Side-chain chemistry of a nanobody against a YcfA family protein

This site on a YcfA family protein poses a problem of mixed chemistry. Acidic and basic side chains lie among exposed loop backbone and aromatic rings, so a binder has to meet both signs of charge while covering the nonpolar surface. Every structure and binding effect described here was computed, not measured.

Target sequence: MVTRDFSGYDVMKVLVNKGNFERTRVRGDHVRLEWVHPDGSDVETRHVTVPLHDRVRVGTLRQIAENAGAKEFDAFCRWVDRNR

Starting nanobody: ELQLVESGGGLVQAGGSLTVSCAASGRTIRRYFMAWSRQAPGKERELVAGIRSSGSTDYADTVKGRFTISRDNAKNTLYLQMNSLKPEDTAMYYCAATTGISPELYAGVKYWGQGTQVTVSG

Structure prediction before any mutation:
């Protein structure tokens, strides 16, 4: 059983604190996060935009998980829940 | 390529302290999830401690309060300070680096050092 009920702040904080993402900018109520592959930016760079809402819609949460590089959505949700 | 070389292992009496080091070369360690793992004779390799680029740390329950992982990005070096050592801490200690974001980093290690032996007697 996996919760999918997260605030944008939950998601952002886990990605930054536990996912090696860095905050690059905030525009309005959205934050942009960047992960640079440790072997080099020419290998891969990932960008994730997180809406800083009290509750992130499941469709948006799926897109965030995909852009962060998660292979399975439920695993991403368990990871966020465990680390928030 | 990232290369990892451990040092600082040795023989220490129970209750004693020891610091092991991991010198990295080829790339900076700043963006990796860096970790120490250990393997005792007849046992599987287990994660001991990890540190993320944010500075956030995790520890195995068996070492919490006794071991401290730290990183010096300027020296490109990872450390493990081991206090209150017990005979069950006897193992080969390995430096590891992973490139993934998964909290299950143990299966995703990309670079390993050769290890340094820590032996706790008494």
């Amino acid at each position: 059983m996996v919760t999918r009920d997260f605030s944008g702040y939950d998601v952002m904080k886990v990605l930054v604190n536990k996912g090696n993402f860095e905050r690059t900018r905030v525009r309005g109520d959205h934050v942009r996060l960047e992960w640079v592959h440790p072997d080099g930016s020419d290998v891969e760079t990932r960008h994730v935009t997180v809406p800083l809402h009290d509750r992130v819609r499941v469709g948006t949460l799926r897109q965030i998980a995909e852009n962060a590089g998660a292979k399975e959505f439920d695993a991403f949700c368990r990871w966020v829940d465990r680390n928030r | 390529e990232l290369q990892l070389v451990e040092s600082g292992g040795g023989l220490v009496q129970a209750g004693g302290s020891l610091t092991v080091s991991c010198a990295a070369s080829g790339r900076t360690i700043r963006r990796y999830f860096m970790a120490w793992s250990r393997q005792a004779p007849g046992k599987e390799r287990e994660l001991v401690a990890g540190i993320r680029s944010s500075g956030s740390t995790d520890y195995a329950d068996t070492v919490k309060g006794r071991f401290t992982i730290s990183r010096d990005n300027a020296k490109n070096t990872l450390y493990l300070q081991m206090n209150s050592l017990k005979p069950e801490d006897t193992a080969m200690y390995y430096c590891a680096a992973t490139t993934g974001i998964s909290p299950e980093l143990y299966a995703g290690v990309k670079y390993w050092g050769q290890g340094t032996q820590v032996t706790v007697s008494g």

Numbering runs sequentially along each chain and follows no antibody scheme. Each design was made from the best one so far, the parent, and compared with it.

Y32D replaced a CDR1 tyrosine that lay against the target's Pro38 and hydrogen-bonded to its Asp39. The variant was predicted to be a far weaker binder than the parent, and no reliable pose emerged. Aspartate probably hurt both by removing the ring from the proline and by bringing negative charge toward Asp39.

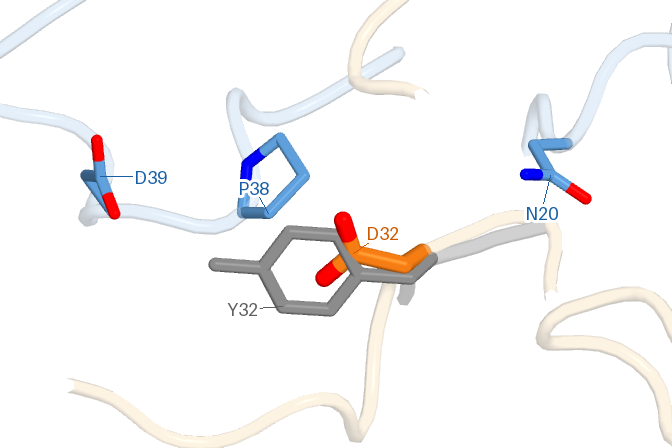
Y32D, with the old side chain gray, the new one orange, and target Asn20, Pro38 and Asp39 blue. In every panel, a dashed line is a polar contact in that particular model; only those that persist from model to model count as bonds in the text.

R31Y changed the neighbouring arginine, which rested on target Val36 and Pro38 and hydrogen-bonded through its backbone to Asn20. By the model's account, it likely diminished binding greatly. The complex could not be placed with confidence, though a rigid ring may fit poorly where a flexible arginine lay.

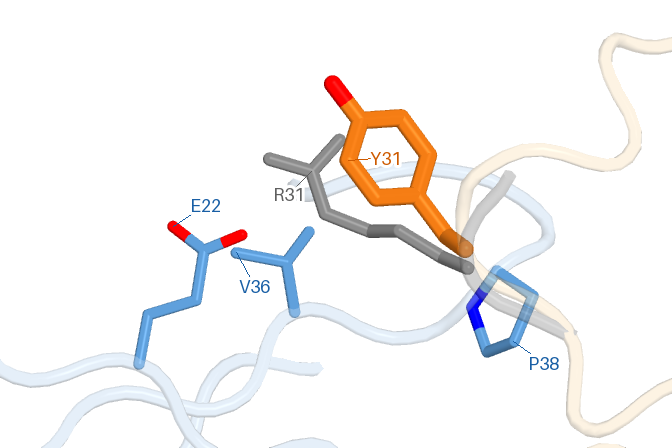
R31Y beside target Glu22, Val36 and Pro38.

S56G removed a small CDR2 side chain that touched target Lys18. The expected effect on affinity was severely detrimental, with no dependable pose. Glycine may have loosened the loop as well as giving up that contact, which alone hardly explains so large a loss.

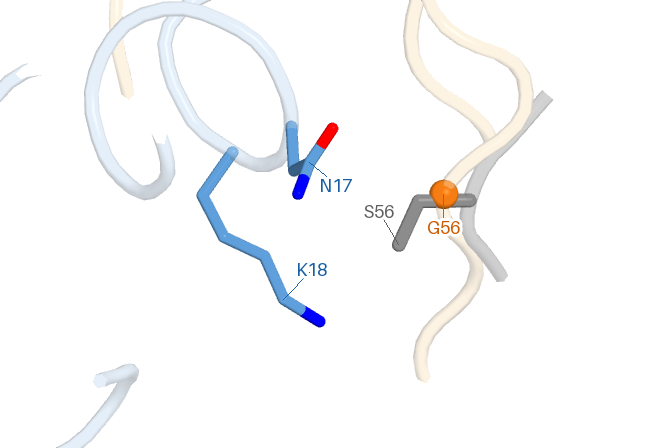
S56G with target Asn17 and Lys18.

Y111W enlarged a CDR3 tyrosine that hydrogen-bonded to target Asp39. This variant was modelled as a far weaker binder than the parent, and its placement was uncertain. Tryptophan can donate a hydrogen bond, but presumably not from where the tyrosine hydroxyl sat.

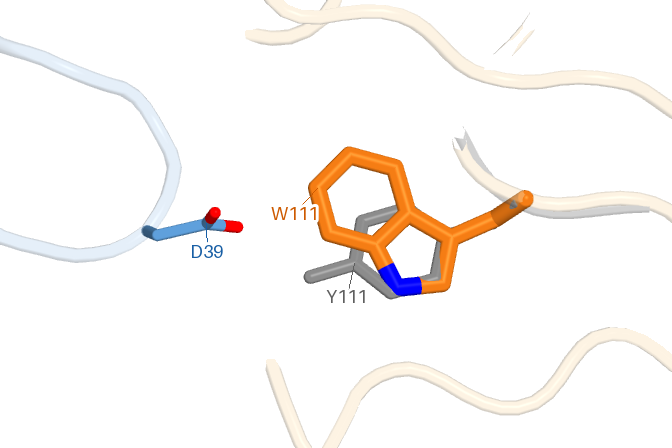
Y111W near target Asp39, with the variant laid onto the parent's pose.

Y111H put a smaller ring in place of the same partner of target Asp39. The calculation suggested that it sharply diminished binding, and it gave no trustworthy pose. With tryptophan and histidine both failing, I infer that the position depends on tyrosine's particular reach and geometry.

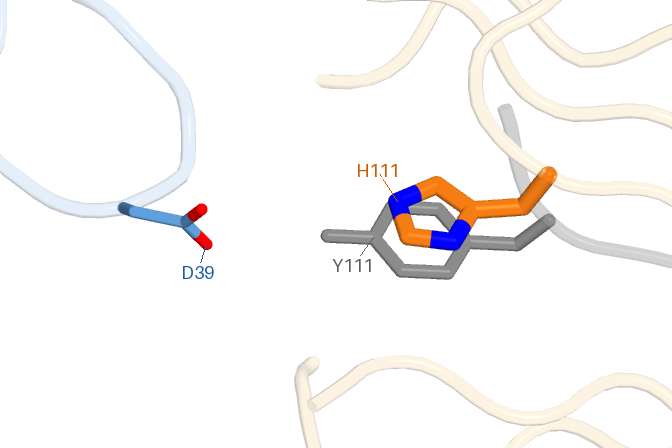
Y111H near target Asp39.

S102E altered a CDR3 serine that had no consistent contact with the target. The predicted effect on affinity was beneficial, and this design became the parent. Glu102 lay against target Trp79 and formed a salt bridge with Arg82, while the binder's Ile101 lost contact with target Trp35 and Ala68. Reaching a complementary charge on the helix apparently outweighed the lost packing.

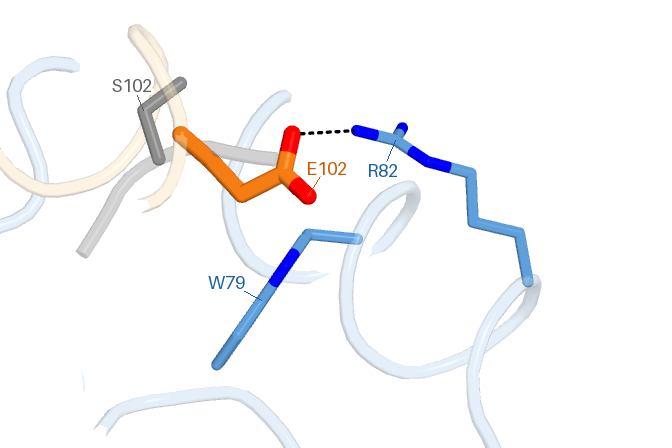
S102E with target Trp79 and Arg82.

P103W replaced the adjacent proline, which had no steady target partner. The variant was computed to bind about as well as the parent and was not kept. Trp103 settled against target Ala70 and Trp79, and the binder's Glu102 gained a hydrogen bond to Trp79 but lost its bridge to Arg82. The gains and the loss may have cancelled.

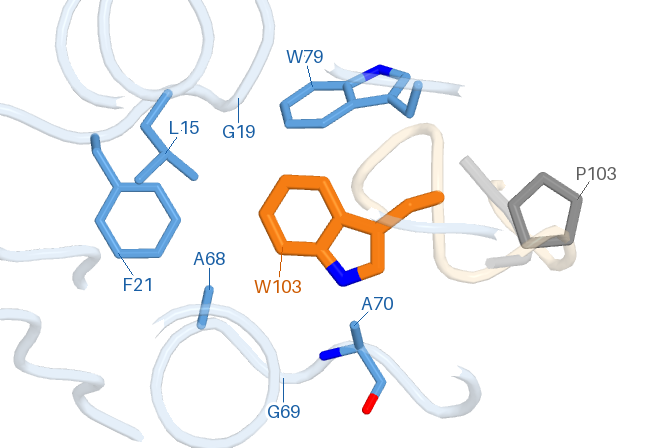
P103W near target Phe21, Ala68, Ala70 and Trp79, with the parent laid onto the new pose.

R30K exchanged one base for another at a CDR1 residue that formed a salt bridge with target Glu22. According to the model, it likely weakened binding a great deal, leaving no convincing pose. Charge alone seems insufficient here, perhaps because lysine lacks arginine's reach and its flat, multiply hydrogen-bonding guanidinium group.

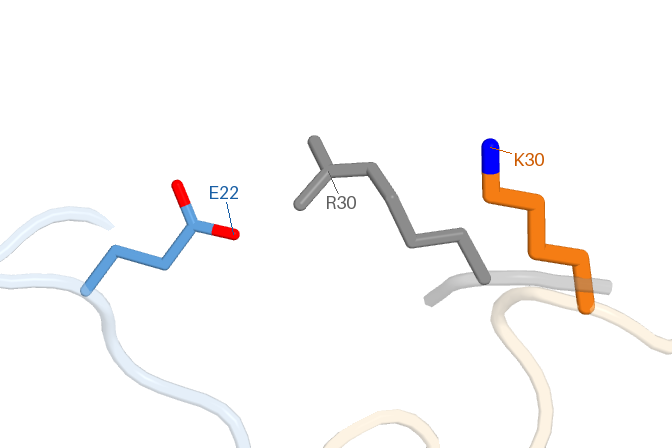
R30K with target Glu22.

P103E put an acid at the CDR3 proline, still without a regular target contact in the parent. The computed effect on affinity was strongly detrimental, and the pose was unreliable. Since tryptophan was tolerated, losing proline is an unlikely cause by itself. A glutamate between the binder's Glu102 and Glu104 may have crowded too much negative charge into the loop.

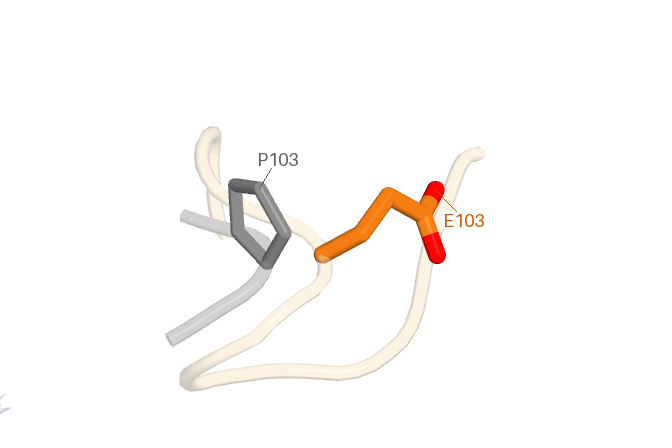
P103E, with no target residue near enough to be drawn.

R27K shortened a CDR1 arginine that lay against target Asp39 and paired with its charge. The variant was predicted to bind far more weakly than the parent, with no well-defined complex. As at position 30, the shape of the guanidinium group probably mattered along with its charge.

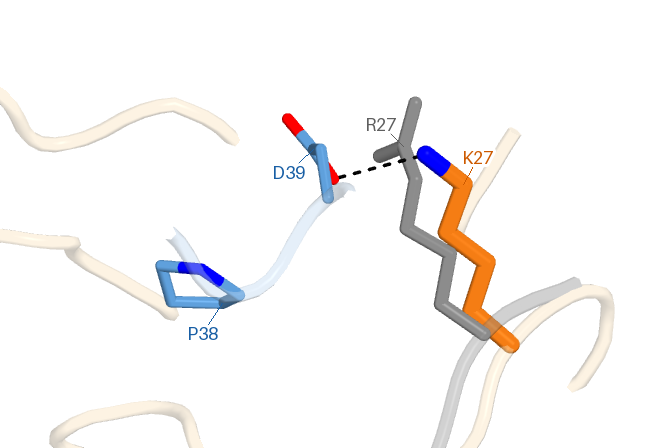
R27K with target Pro38 and Asp39.

R31W placed an indole where arginine covered target Val36 and Pro38 and made its backbone hydrogen bond to Asn20. The model indicated a large loss of binding and offered no secure pose. Taken with the tyrosine result, this suggests that the surface suits a slender, flexible cation better than a broad ring.

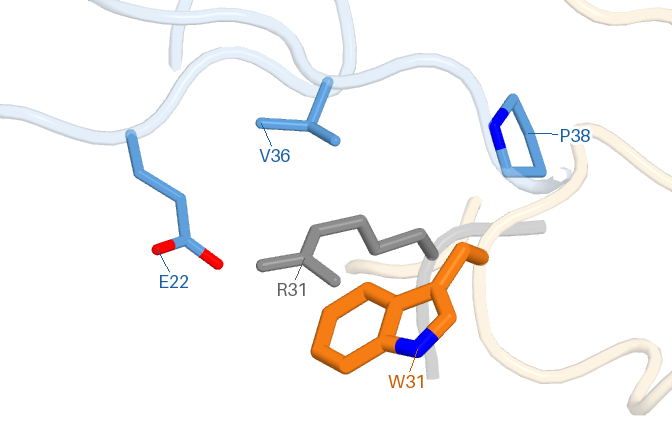
R31W beside target Glu22, Val36 and Pro38.

R52Y changed a CDR2 arginine that touched target Lys18 and hydrogen-bonded to its backbone, placing like charges close together. The expected effect on affinity was highly beneficial, and the mutation joined S102E in the parent. Tyr52 kept the packing against Lys18, which now formed a salt bridge with the binder's Asp58. The binder's Ser53 also gained packing against target Asn20, and Ser56 a hydrogen bond to the backbone of target Asn17. Removing the repulsion probably let CDR2 settle around the lysine.

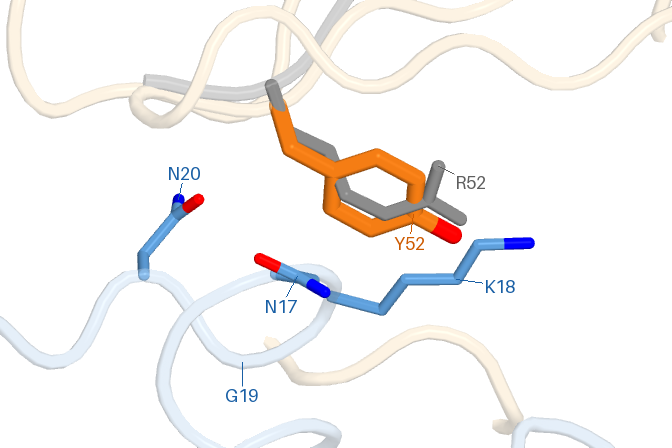
R52Y with target Asn17, Lys18, Gly19 and Asn20.

V109K introduced a base at a CDR3 valine with no persistent target contact. This variant was predicted to be a stronger binder than the parent and was carried forward. Lys109 only grazed target Asp39, and the binder's Lys110 lost its salt bridge to that residue. Meanwhile the binder's Tyr32 gained a hydrogen bond to the backbone of target Pro38, and its Leu105 a main-chain hydrogen bond with target Lys71. The lysine's own contact explains little, so the benefit may have come from a shift of the loop.

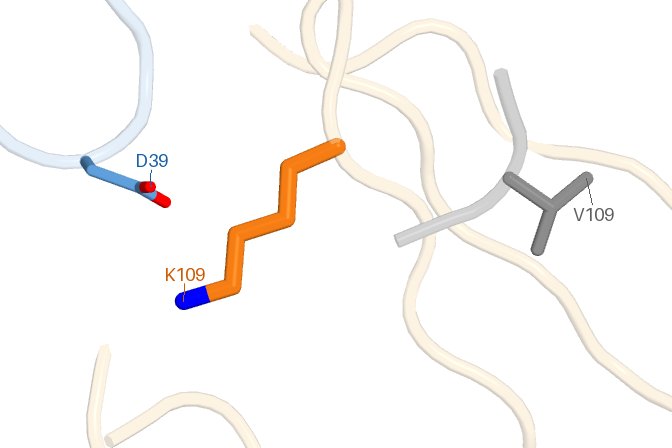
V109K near target Asp39, with the parent laid onto the new pose.

R31Y was then made in this newer parent, where Arg31 still touched target Val36 and Pro38 and bonded to Asn20. From the model, it likely diminished binding greatly. This time there was a pose to read, in which Tyr31 kept only the Pro38 contact. The binder's Ser56 gained packing against target Lys18, but its Glu104 lost a salt bridge with target Arg82. The ring seemingly could not reproduce the arginine's fit.

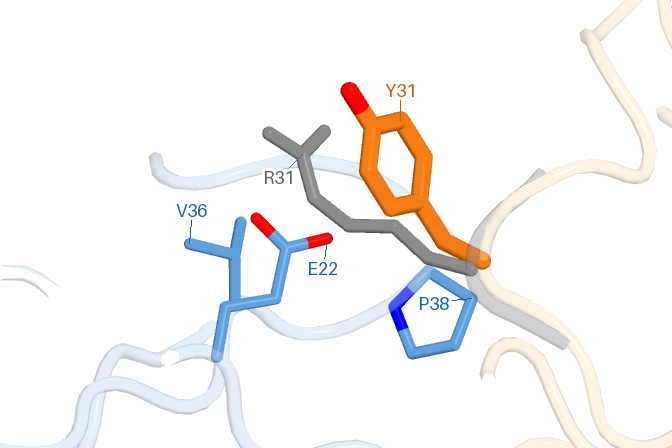
R31Y in the newer parent, with target Glu22, Val36 and Pro38.

E104Q neutralized the CDR3 glutamate that paired with target Arg82. Essentially no effect on affinity was expected, and the parent stayed. Gln104 lost the bridge and only brushed target Ala75. That bridge may have been dispensable because the binder's Glu102 also engaged Arg82.

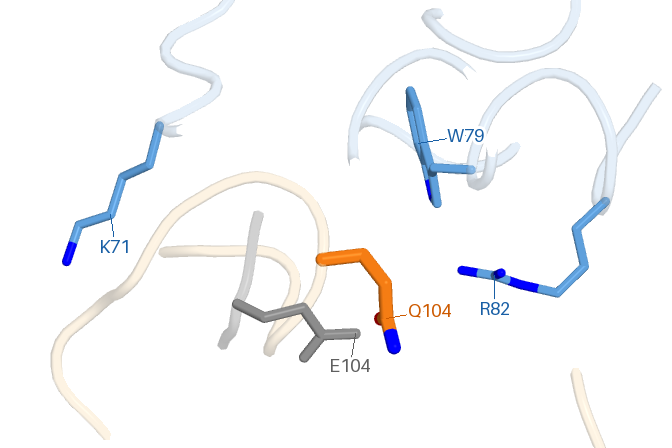
E104Q with target Lys71, Trp79 and Arg82.

Y106H replaced a CDR3 tyrosine resting on target Gly69. In predicted binding the variant was about level with the parent, and it was not kept. His106 lay against target Trp35 and made a main-chain hydrogen bond with Gly69, while the binder's Glu104 and Leu105 gained packing on target Trp79 and Ala68, respectively. However, Glu102 lost its bridge to target Arg82, and Leu105 its bond with target Lys71. The loop appears to have traded one arrangement for a comparable one.

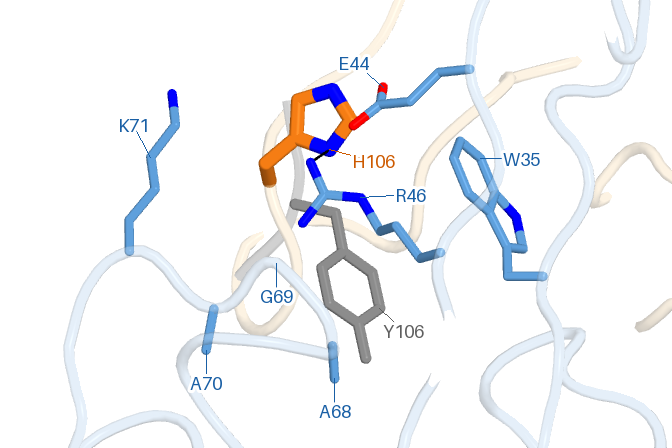
Y106H among target Trp35, Arg46, Ala68, Gly69 and Lys71.

The best design overall was S102E/R52Y/V109K, which had a confidently modelled interface and was predicted to bind far better than the starting nanobody.

Its sequence: ELQLVESGGGLVQAGGSLTVSCAASGRTIRRYFMAWSRQAPGKERELVAGIYSSGSTDYADTVKGRFTISRDNAKNTLYLQMNSLKPEDTAMYYCAATTGIEPELYAGKKYWGQGTQVTVSG

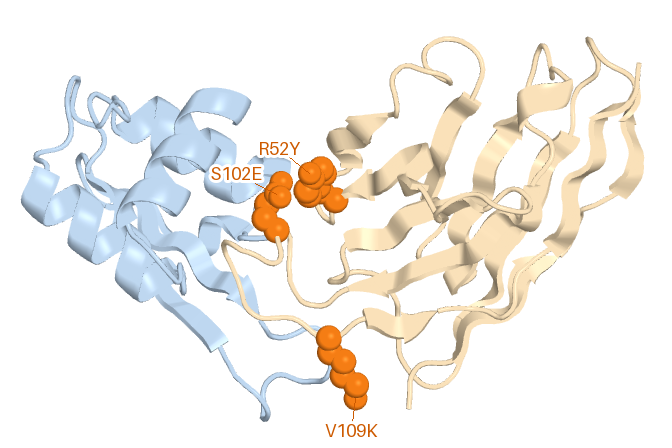
The whole final complex, with the target pale blue, the binder pale orange and the side chains changed by S102E/R52Y/V109K as orange spheres.

The predictions favor a binder that meets the target's acids with precisely shaped partners: Arg27, Tyr32 and Tyr111 around target Asp39, and Arg30 at target Glu22, with Arg31 lying across Val36 and Pro38. They disfavor lysine at 27 or 30, tyrosine or tryptophan at 31, aspartate at 32, and tryptophan or histidine at 111, however conservative some of these look.

Around target Lys18, they favor a neutral tyrosine over arginine at binder position 52, with Asp58 available for a salt bridge and serine rather than glycine at 56. In CDR3 they favor glutamate at 102, facing target Arg82, and lysine at 109, although its role seems indirect. Binder positions 103, 104 and 106 each accepted a substitution without predicted gain, but glutamate at 103, between the neighbouring acids, is best avoided.